The starting design is a 117-residue nanobody that sits with all three CDR loops against a mostly helical surface of its target, a DUF2087 domain-containing protein from an unclassified Micromonospora. Everything said here about structures and binding comes from computational prediction, not measurement.

Target (possibly one domain of the protein): MTRYLAADPIVNYHGTLTAWHGMFRVTNNYGTRLALRDPWGNRITCRAGSATVVDMPRLTESRAEVLLLLWNRTVGRVPDTRTRNWLLDQKLIEAVEDRDGFYRLTRLGVMAMDSVYRWHR

Starting nanobody: QVQLVESGGGLVQAGGSLRLSCAASGIPIRLYVMAWYRQDPGKQRALVARISLLGGTSYDDSVKGRFTISRDNAKNTVHLQMNSLKPEDTAVYYCNAEDILTEEQYWGQGTQVTVSS

Predicted complex (target, then binder):
Amino acid sequence: MTRYLAADPIVNYHGTLTAWHGMFRVTNNYGTRLALRDPWGNRITCRAGSATVVDMPRLTESRAEVLLLLWNRTVGRVPDTRTRNWLLDQKLIEAVEDRDGFYRLTRLGVMAMDSVYRWHR
Amino acid sequence: QVQLVESGGGLVQAGGSLRLSCAASGIPIRLYVMAWYRQDPGKQRALVARISLLGGTSYDDSVKGRFTISRDNAKNTVHLQMNSLKPEDTAVYYCNAEDILTEEQYWGQGTQVTVSS
Repeated sequence: MTRYLAADPIVNYHGTLTAWHGMFRVTNNYGTRLALRDPWGNRITCRAGSATVVDMPRLTESRAEVLLLLWNRTVGRVPDTRTRNWLLDQKLIEAVEDRDGFYRLTRLGVMAMDSVYRWHR
Repeated sequence: QVQLVESGGGLVQAGGSLRLSCAASGIPIRLYVMAWYRQDPGKQRALVARISLLGGTSYDDSVKGRFTISRDNAKNTVHLQMNSLKPEDTAVYYCNAEDILTEEQYWGQGTQVTVSS
């Protein structure tokens, strides 16, 4: 039986603070307002209508472990073929140009890893 | 230089408890799968307990419910709490660290656990 990690919602912020457009983790949902945080510690508060939920792939422990390691190392191999192919298919990792067999996180991969905050803290 | 140093082994009567510790240096264990293996004379090392980067654990069937693996990433240590010990738990126990991306492994020198009747 596949066990998925708990994850916080990821949203795309598109409100009036145009310099802050992009993806965030929802840290608090107050109904009409949201508290948002990105992986680098930036925080904004916004109207709920200023953010749209991003459909994030669900992570098992093994998937999240690979993302965490690639985040820490910038690039790395992913020997387990099943995990590697799944991460590529979901566009959470990408091949490193001119380094055969090496991978790095995409932006979506960083957000997927960040979304499972409760499990990797 | 990577070093894993086990401690906490010894002689204990059946039904007793021991707590093994593994102190790591040269690597941050938060980036490794940590495990305890045991070795009987003339046999290959066998997995006893394993703890992932994110805290997921698995155990050999013979120790489930009696042994608990834990990690303390801040102190860079791993522990094996061994309860309800039996004579068949007698072995040398090794700490192991595995890098799941490079497949490199590091081993301690082992600590003897002896359980008397």

Numbering runs sequentially along each chain, with no antibody scheme. CDR1 meets the target's L69 and N72, CDR2 lies over its E61 and E65, and CDR3 reaches from its L69 to R73 and P79. Each step makes replacements in the baseline, meaning the best nanobody so far.

Step 1 combines L31F, S52Y and L101I. The original L31 touches the target's L69 and N72, S52 hydrogen-bonds to its E61 and E65, and L101 rests against its V66, L69 and L70. The variant is predicted to bind far less tightly than the baseline. It has no reliable placement, and the blame cannot be assigned to any one replacement.

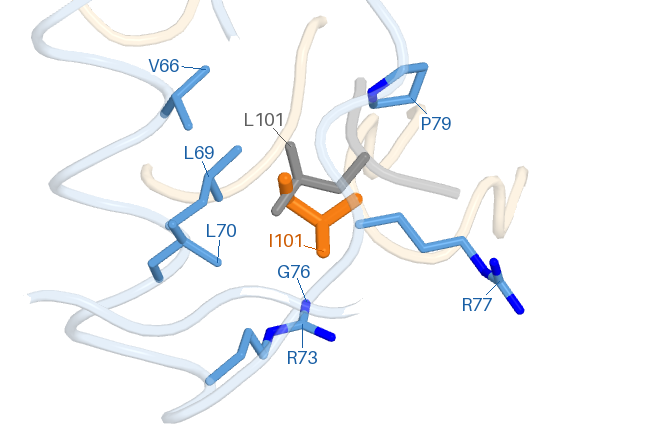
L101I, with the old side chain gray, the new one orange, and target residues including V66, L69 and L70 blue. Here and below, any dashes link polar atoms that lie close in one sampled model; the text follows the consensus of the predictions, so the two can differ.

Step 2 is G56S, at a CDR2 glycine whose backbone hydrogen-bonds to the target's E61. The nanobody bearing it is predicted to perform like the baseline, which stays unchanged. The serine only grazes E61, so it seems tolerated without adding much.

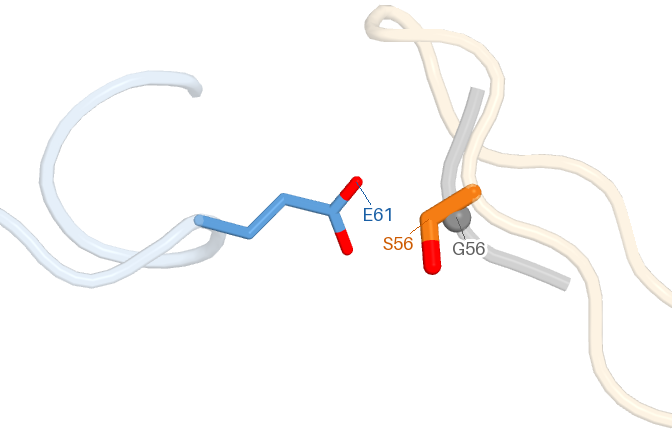
G56S beside target E61.

Step 3 tries G56N at that same backbone contact with E61. Predicted binding goes down. The asparagine both touches and hydrogen-bonds to the target's E61, so the contacts don't explain the loss. Glycine's flexibility may be harder to give up for this larger side chain.

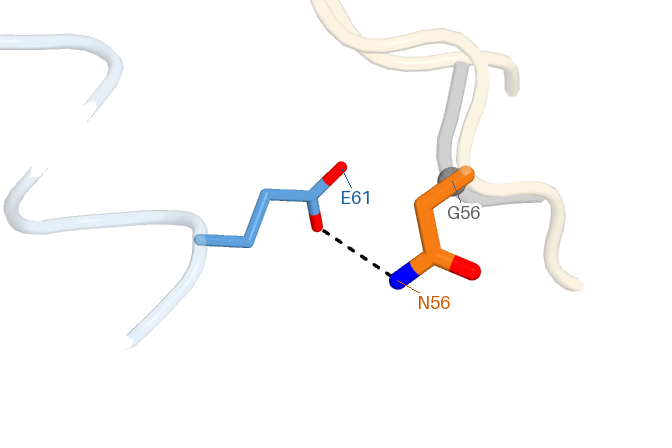
G56N beside target E61.

Step 4, L101E, replaces the CDR3 leucine lying against the target's V66, L69 and L70. The modelled complex is far weaker than the baseline. No dependable pose emerges, plausibly because burying a charge against hydrophobic side chains is costly.

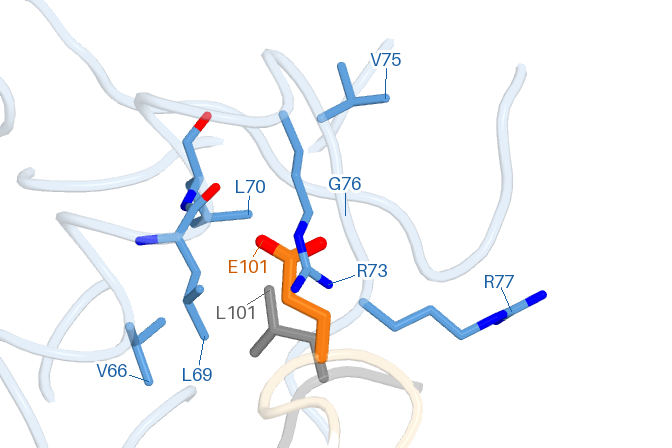
L101E laid onto the earlier design's pose, near target V66, L69 and L70.

Step 5 makes S52T, L54V and G56Y in CDR2. S52 and G56 supply hydrogen bonds to the target's glutamates, while L54 nestles among its E61, A64, E65 and H120. This nanobody is predicted to underperform the baseline badly. Its position is uncertain, and the three effects cannot be separated.

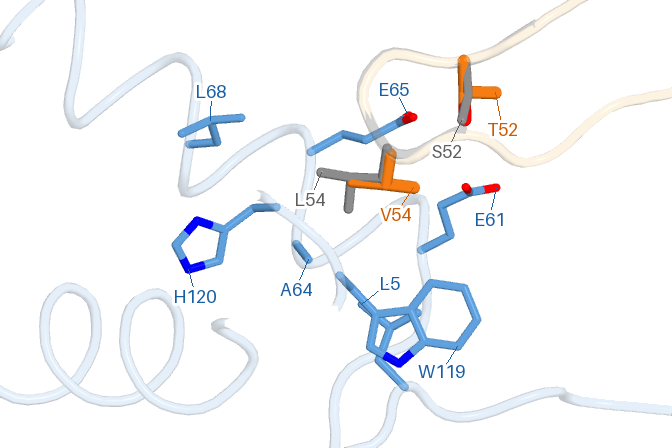
L54V and S52T laid onto the earlier design's pose, near target E61, A64, E65 and H120.

Step 6 is L53V. The leucine touches the target's E65 and L69 and makes a backbone hydrogen bond to E65. Computed binding drops. Valine keeps all those interactions, so any explanation is tentative, but its shorter side chain may fill the space less well.

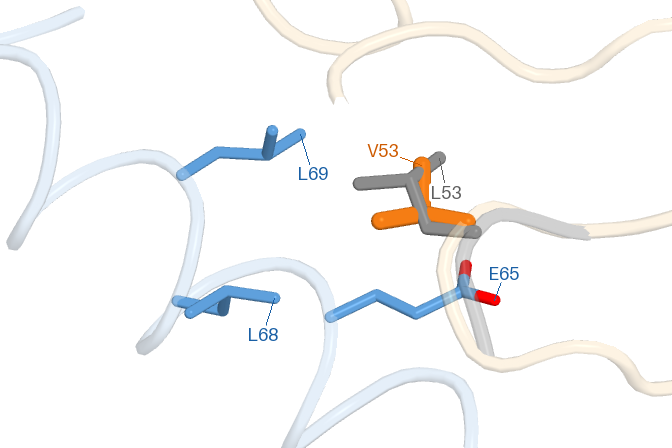
L53V with target E65, L68 and L69.

Step 7, L31I, changes the CDR1 leucine resting on the target's L69 and N72. The variant is expected to bind much less tightly than the baseline. It finds no convincing pose. Since the two residues are isomers, shape is the likely issue: isoleucine branches closer to the backbone.

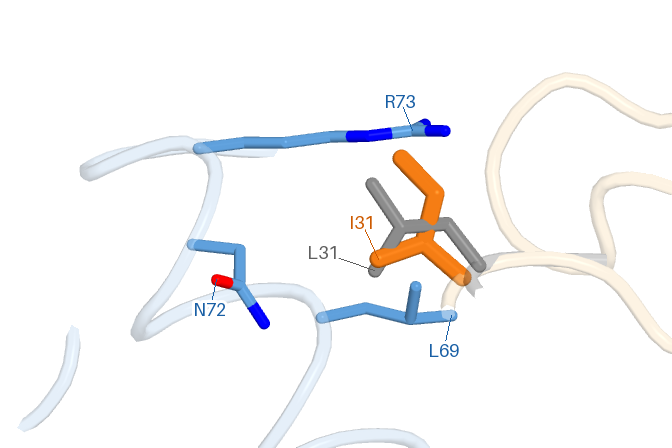
L31I with target L69, N72 and R73.

Step 8 puts S52N where serine hydrogen-bonds to the target's E61 and E65. In the prediction, this nanobody falls far short of the baseline. Its placement is unresolved, which suggests that being able to donate hydrogen bonds is not enough without suitable reach and geometry.

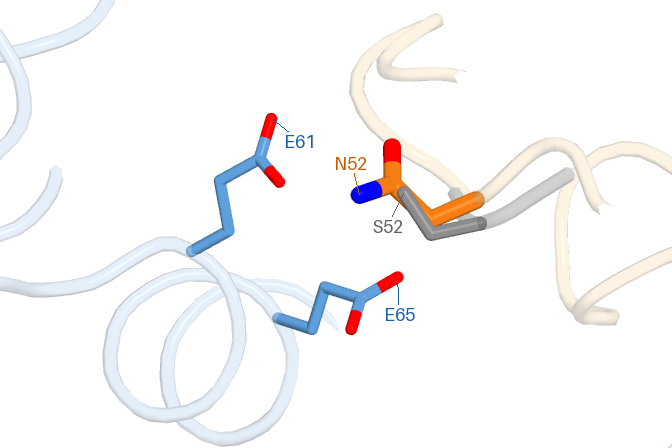
S52N with target E61 and E65.

Step 9, L54A, shortens the leucine seated among the target's E61, A64, E65 and H120. Predicted binding falls sharply. No trustworthy pose remains, probably because a methyl group leaves this hollow largely empty.

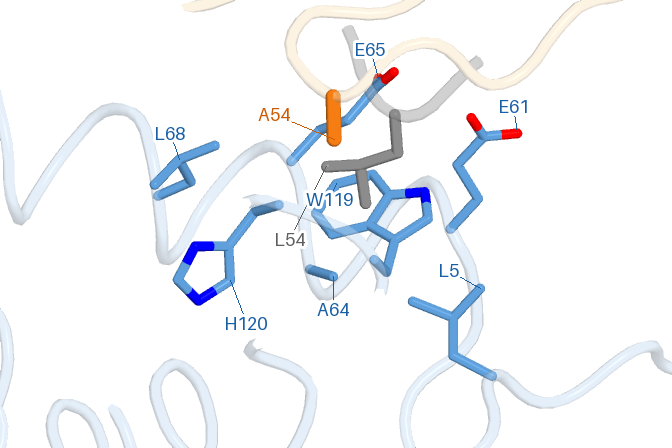
L54A with target residues including E61, A64, E65 and H120.

Step 10, L101A, trims the leucine covering the target's V66, L69 and L70. The complex is computed to be far weaker than the baseline, and it has no settled arrangement. Taken with L101E, this suggests the patch needs a side chain that is both nonpolar and sizeable.

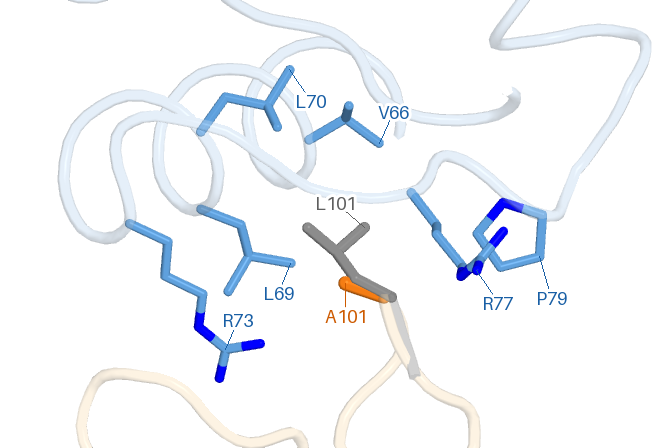
L101A with target residues including V66, L69 and L70.

Step 11 combines R30Y, L54V and D99W. R30 hydrogen-bonds to the target's N72, L54 occupies the hollow by its A64 and H120, and D99 forms a salt bridge with its R73. The nanobody bearing these is predicted to do far worse than the baseline. It cannot be placed reliably. The salt bridge is necessarily gone, but any of the three could be responsible.

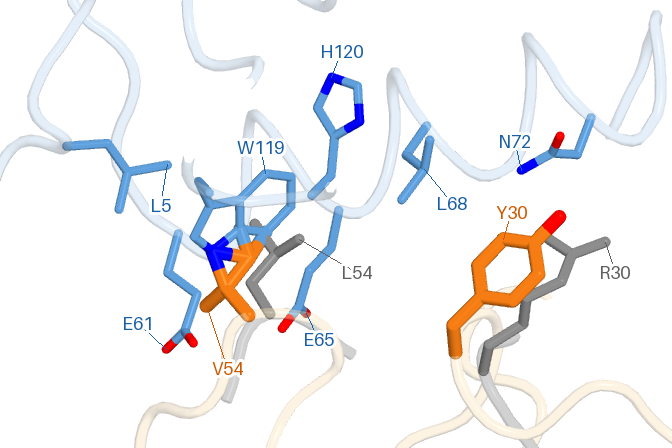
L54V and R30Y with target residues including E61, E65, N72 and H120.

Step 12 brings together L54F, G56S and E103L. Beforehand, L54 sits in that hollow, the G56 backbone bonds to the target's E61, and E103 leans on its P79. Predicted binding goes up, and this becomes the baseline.

F54 keeps the leucine's partners and also reaches the target's L5, L68 and W119. S56 retains the backbone bond to E61, and L103 still meets P79. Elsewhere, the nanobody's I100 gains contact with the target's E65, while S52 loses its bond to that glutamate. A better-filled hollow is an appealing explanation, as is a nonpolar partner for proline. G56S alone made little difference, but neither of the other replacements is tested by itself, so the credit goes to the set.

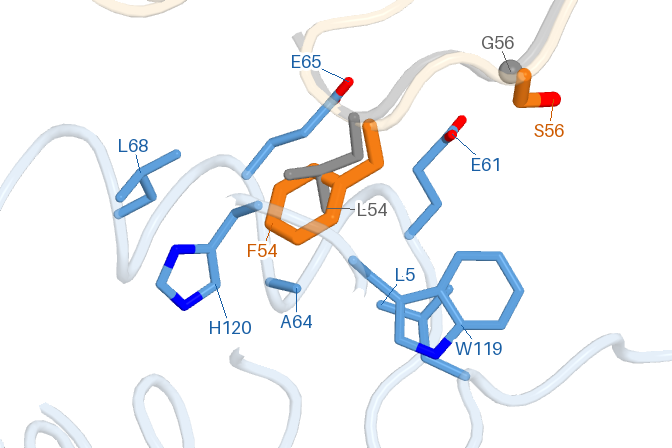
L54F and G56S with target residues including L5, E61, L68, W119 and H120.

Step 13, D99K, reverses the charge of the aspartate paired with the target's R73. The variant is predicted to bind far less tightly than the new baseline. No clear pose survives, as might be expected when attraction turns into repulsion.

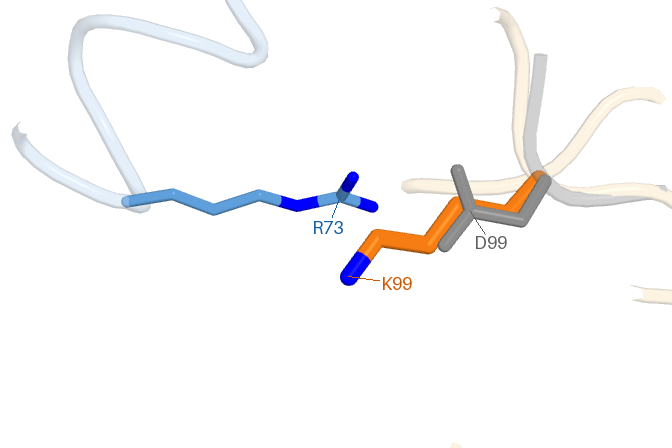
D99K laid onto the earlier design's pose, beside target R73.

Step 14, D99N, swaps that same partner of R73 for a neutral residue of similar shape. This nanobody trails the baseline by a wide margin in the prediction. N99 merely brushes the target's L69, the salt bridge is gone, and the nanobody's R30 loses its hydrogen bond to the target's N72. The negative charge itself appears to matter.

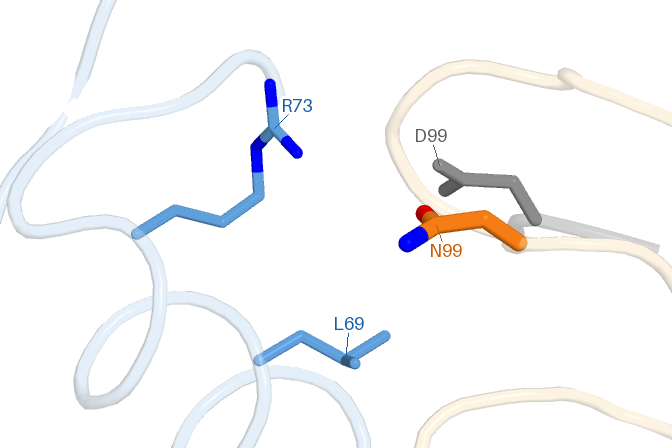
D99N with target L69 and R73.

Step 15 is Q105H, at a CDR3 glutamine with no consistent target contact. Computed binding rises, and the replacement joins the baseline. The histidine makes no lasting contact either, so the interface doesn't explain the gain. An effect on loop conformation is only a guess.

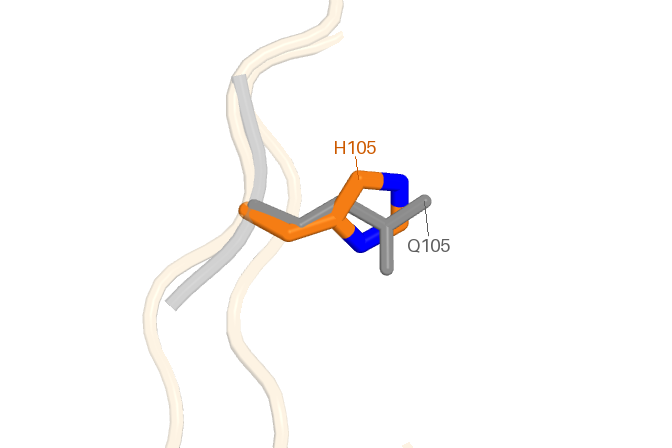
Q105H, with no target residue close enough to be drawn.

Step 16 combines L31S, S56G and D99R. In the current baseline, L31 touches the target's L68, L69 and N72, S56 hydrogen-bonds to its E61 through both backbone and side chain, and D99 pairs with its R73. The modelled complex is much weaker than the baseline and lacks a credible pose. Arginine facing arginine would fit the pattern at position 99, though the other replacements may contribute.

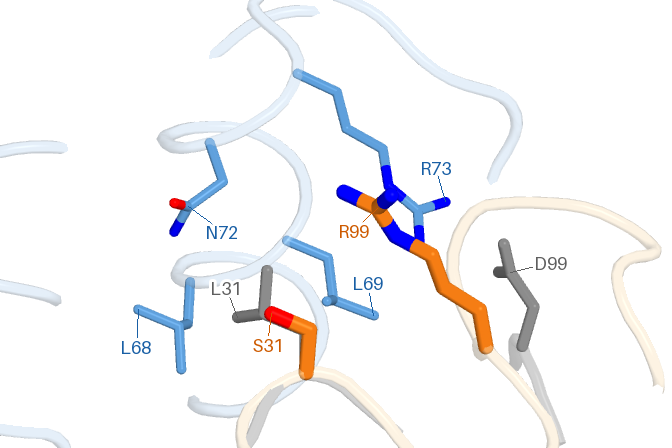
L31S and D99R laid onto the earlier design's pose, near target L68, L69, N72 and R73.

Step 17 is S52R, where the serine now hydrogen-bonds only to the target's E61. The nanobody bearing it is predicted to outperform the baseline, and the replacement is kept. R52 lies against the target's E61 and E65 and forms a salt bridge with E65. A long, flexible cation probably suits this acidic pair in a way the shorter, neutral asparagine did not, although that was tried on an earlier baseline.

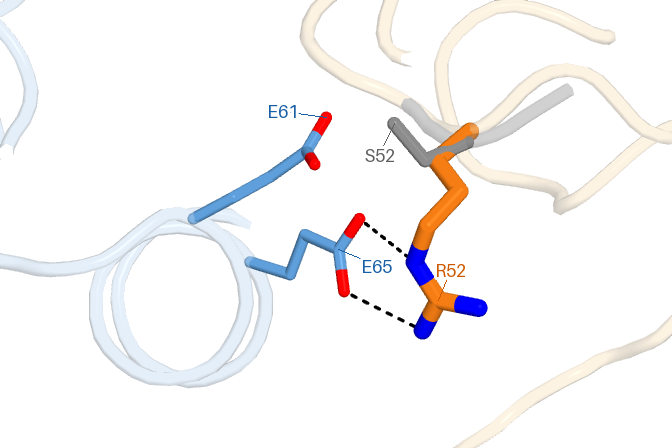
S52R with target E61 and E65.

The best design overall carries S52R, L54F, G56S, E103L and Q105H. Its interface is modelled with confidence, and its predicted binding is far better than that of the start.

Final nanobody: QVQLVESGGGLVQAGGSLRLSCAASGIPIRLYVMAWYRQDPGKQRALVARIRLFGSTSYDDSVKGRFTISRDNAKNTVHLQMNSLKPEDTAVYYCNAEDILTLEHYWGQGTQVTVSS

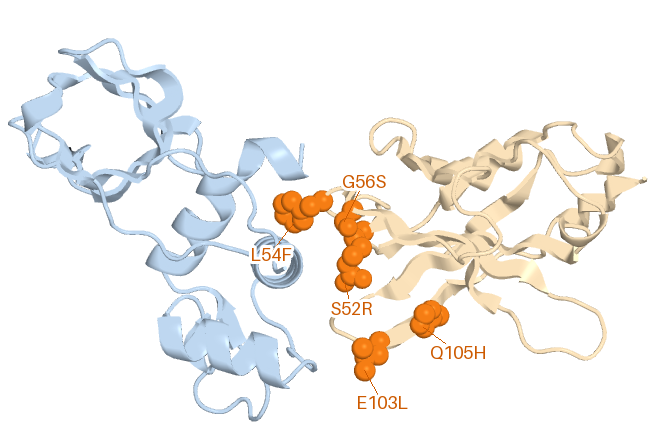
The whole final complex, with the target pale blue, the nanobody pale orange, and side chains that differ from the start as orange spheres.

For this target, the predictions favor nonpolar coverage of the helical face, flanked by complementary charges. Keep the nanobody's leucines at 31, 53 and 101 around the target's L69, where the best design also retains I100. Give position 54 a large hydrophobic side chain for the hollow bordered by the target's A64, L68, W119 and H120. Phenylalanine there and leucine at 103, against the target's P79, are supported as part of a combination. For charges, the predictions favor arginine at 52 facing the target's E61 and E65, and aspartate at 99 facing its R73. Position 56 does best with glycine or serine, R30 supplies a hydrogen bond to the target's N72, and histidine at 105 is favored for unclear reasons.

The changes to avoid, on the same computed evidence, are shrinking 54 or 101 to alanine, putting a negative charge at 101, neutralizing or reversing the charge at 99, and using asparagine at 52 or 56. Even conservative-looking swaps to beta-branched residues at 31 and 53 weaken predicted binding.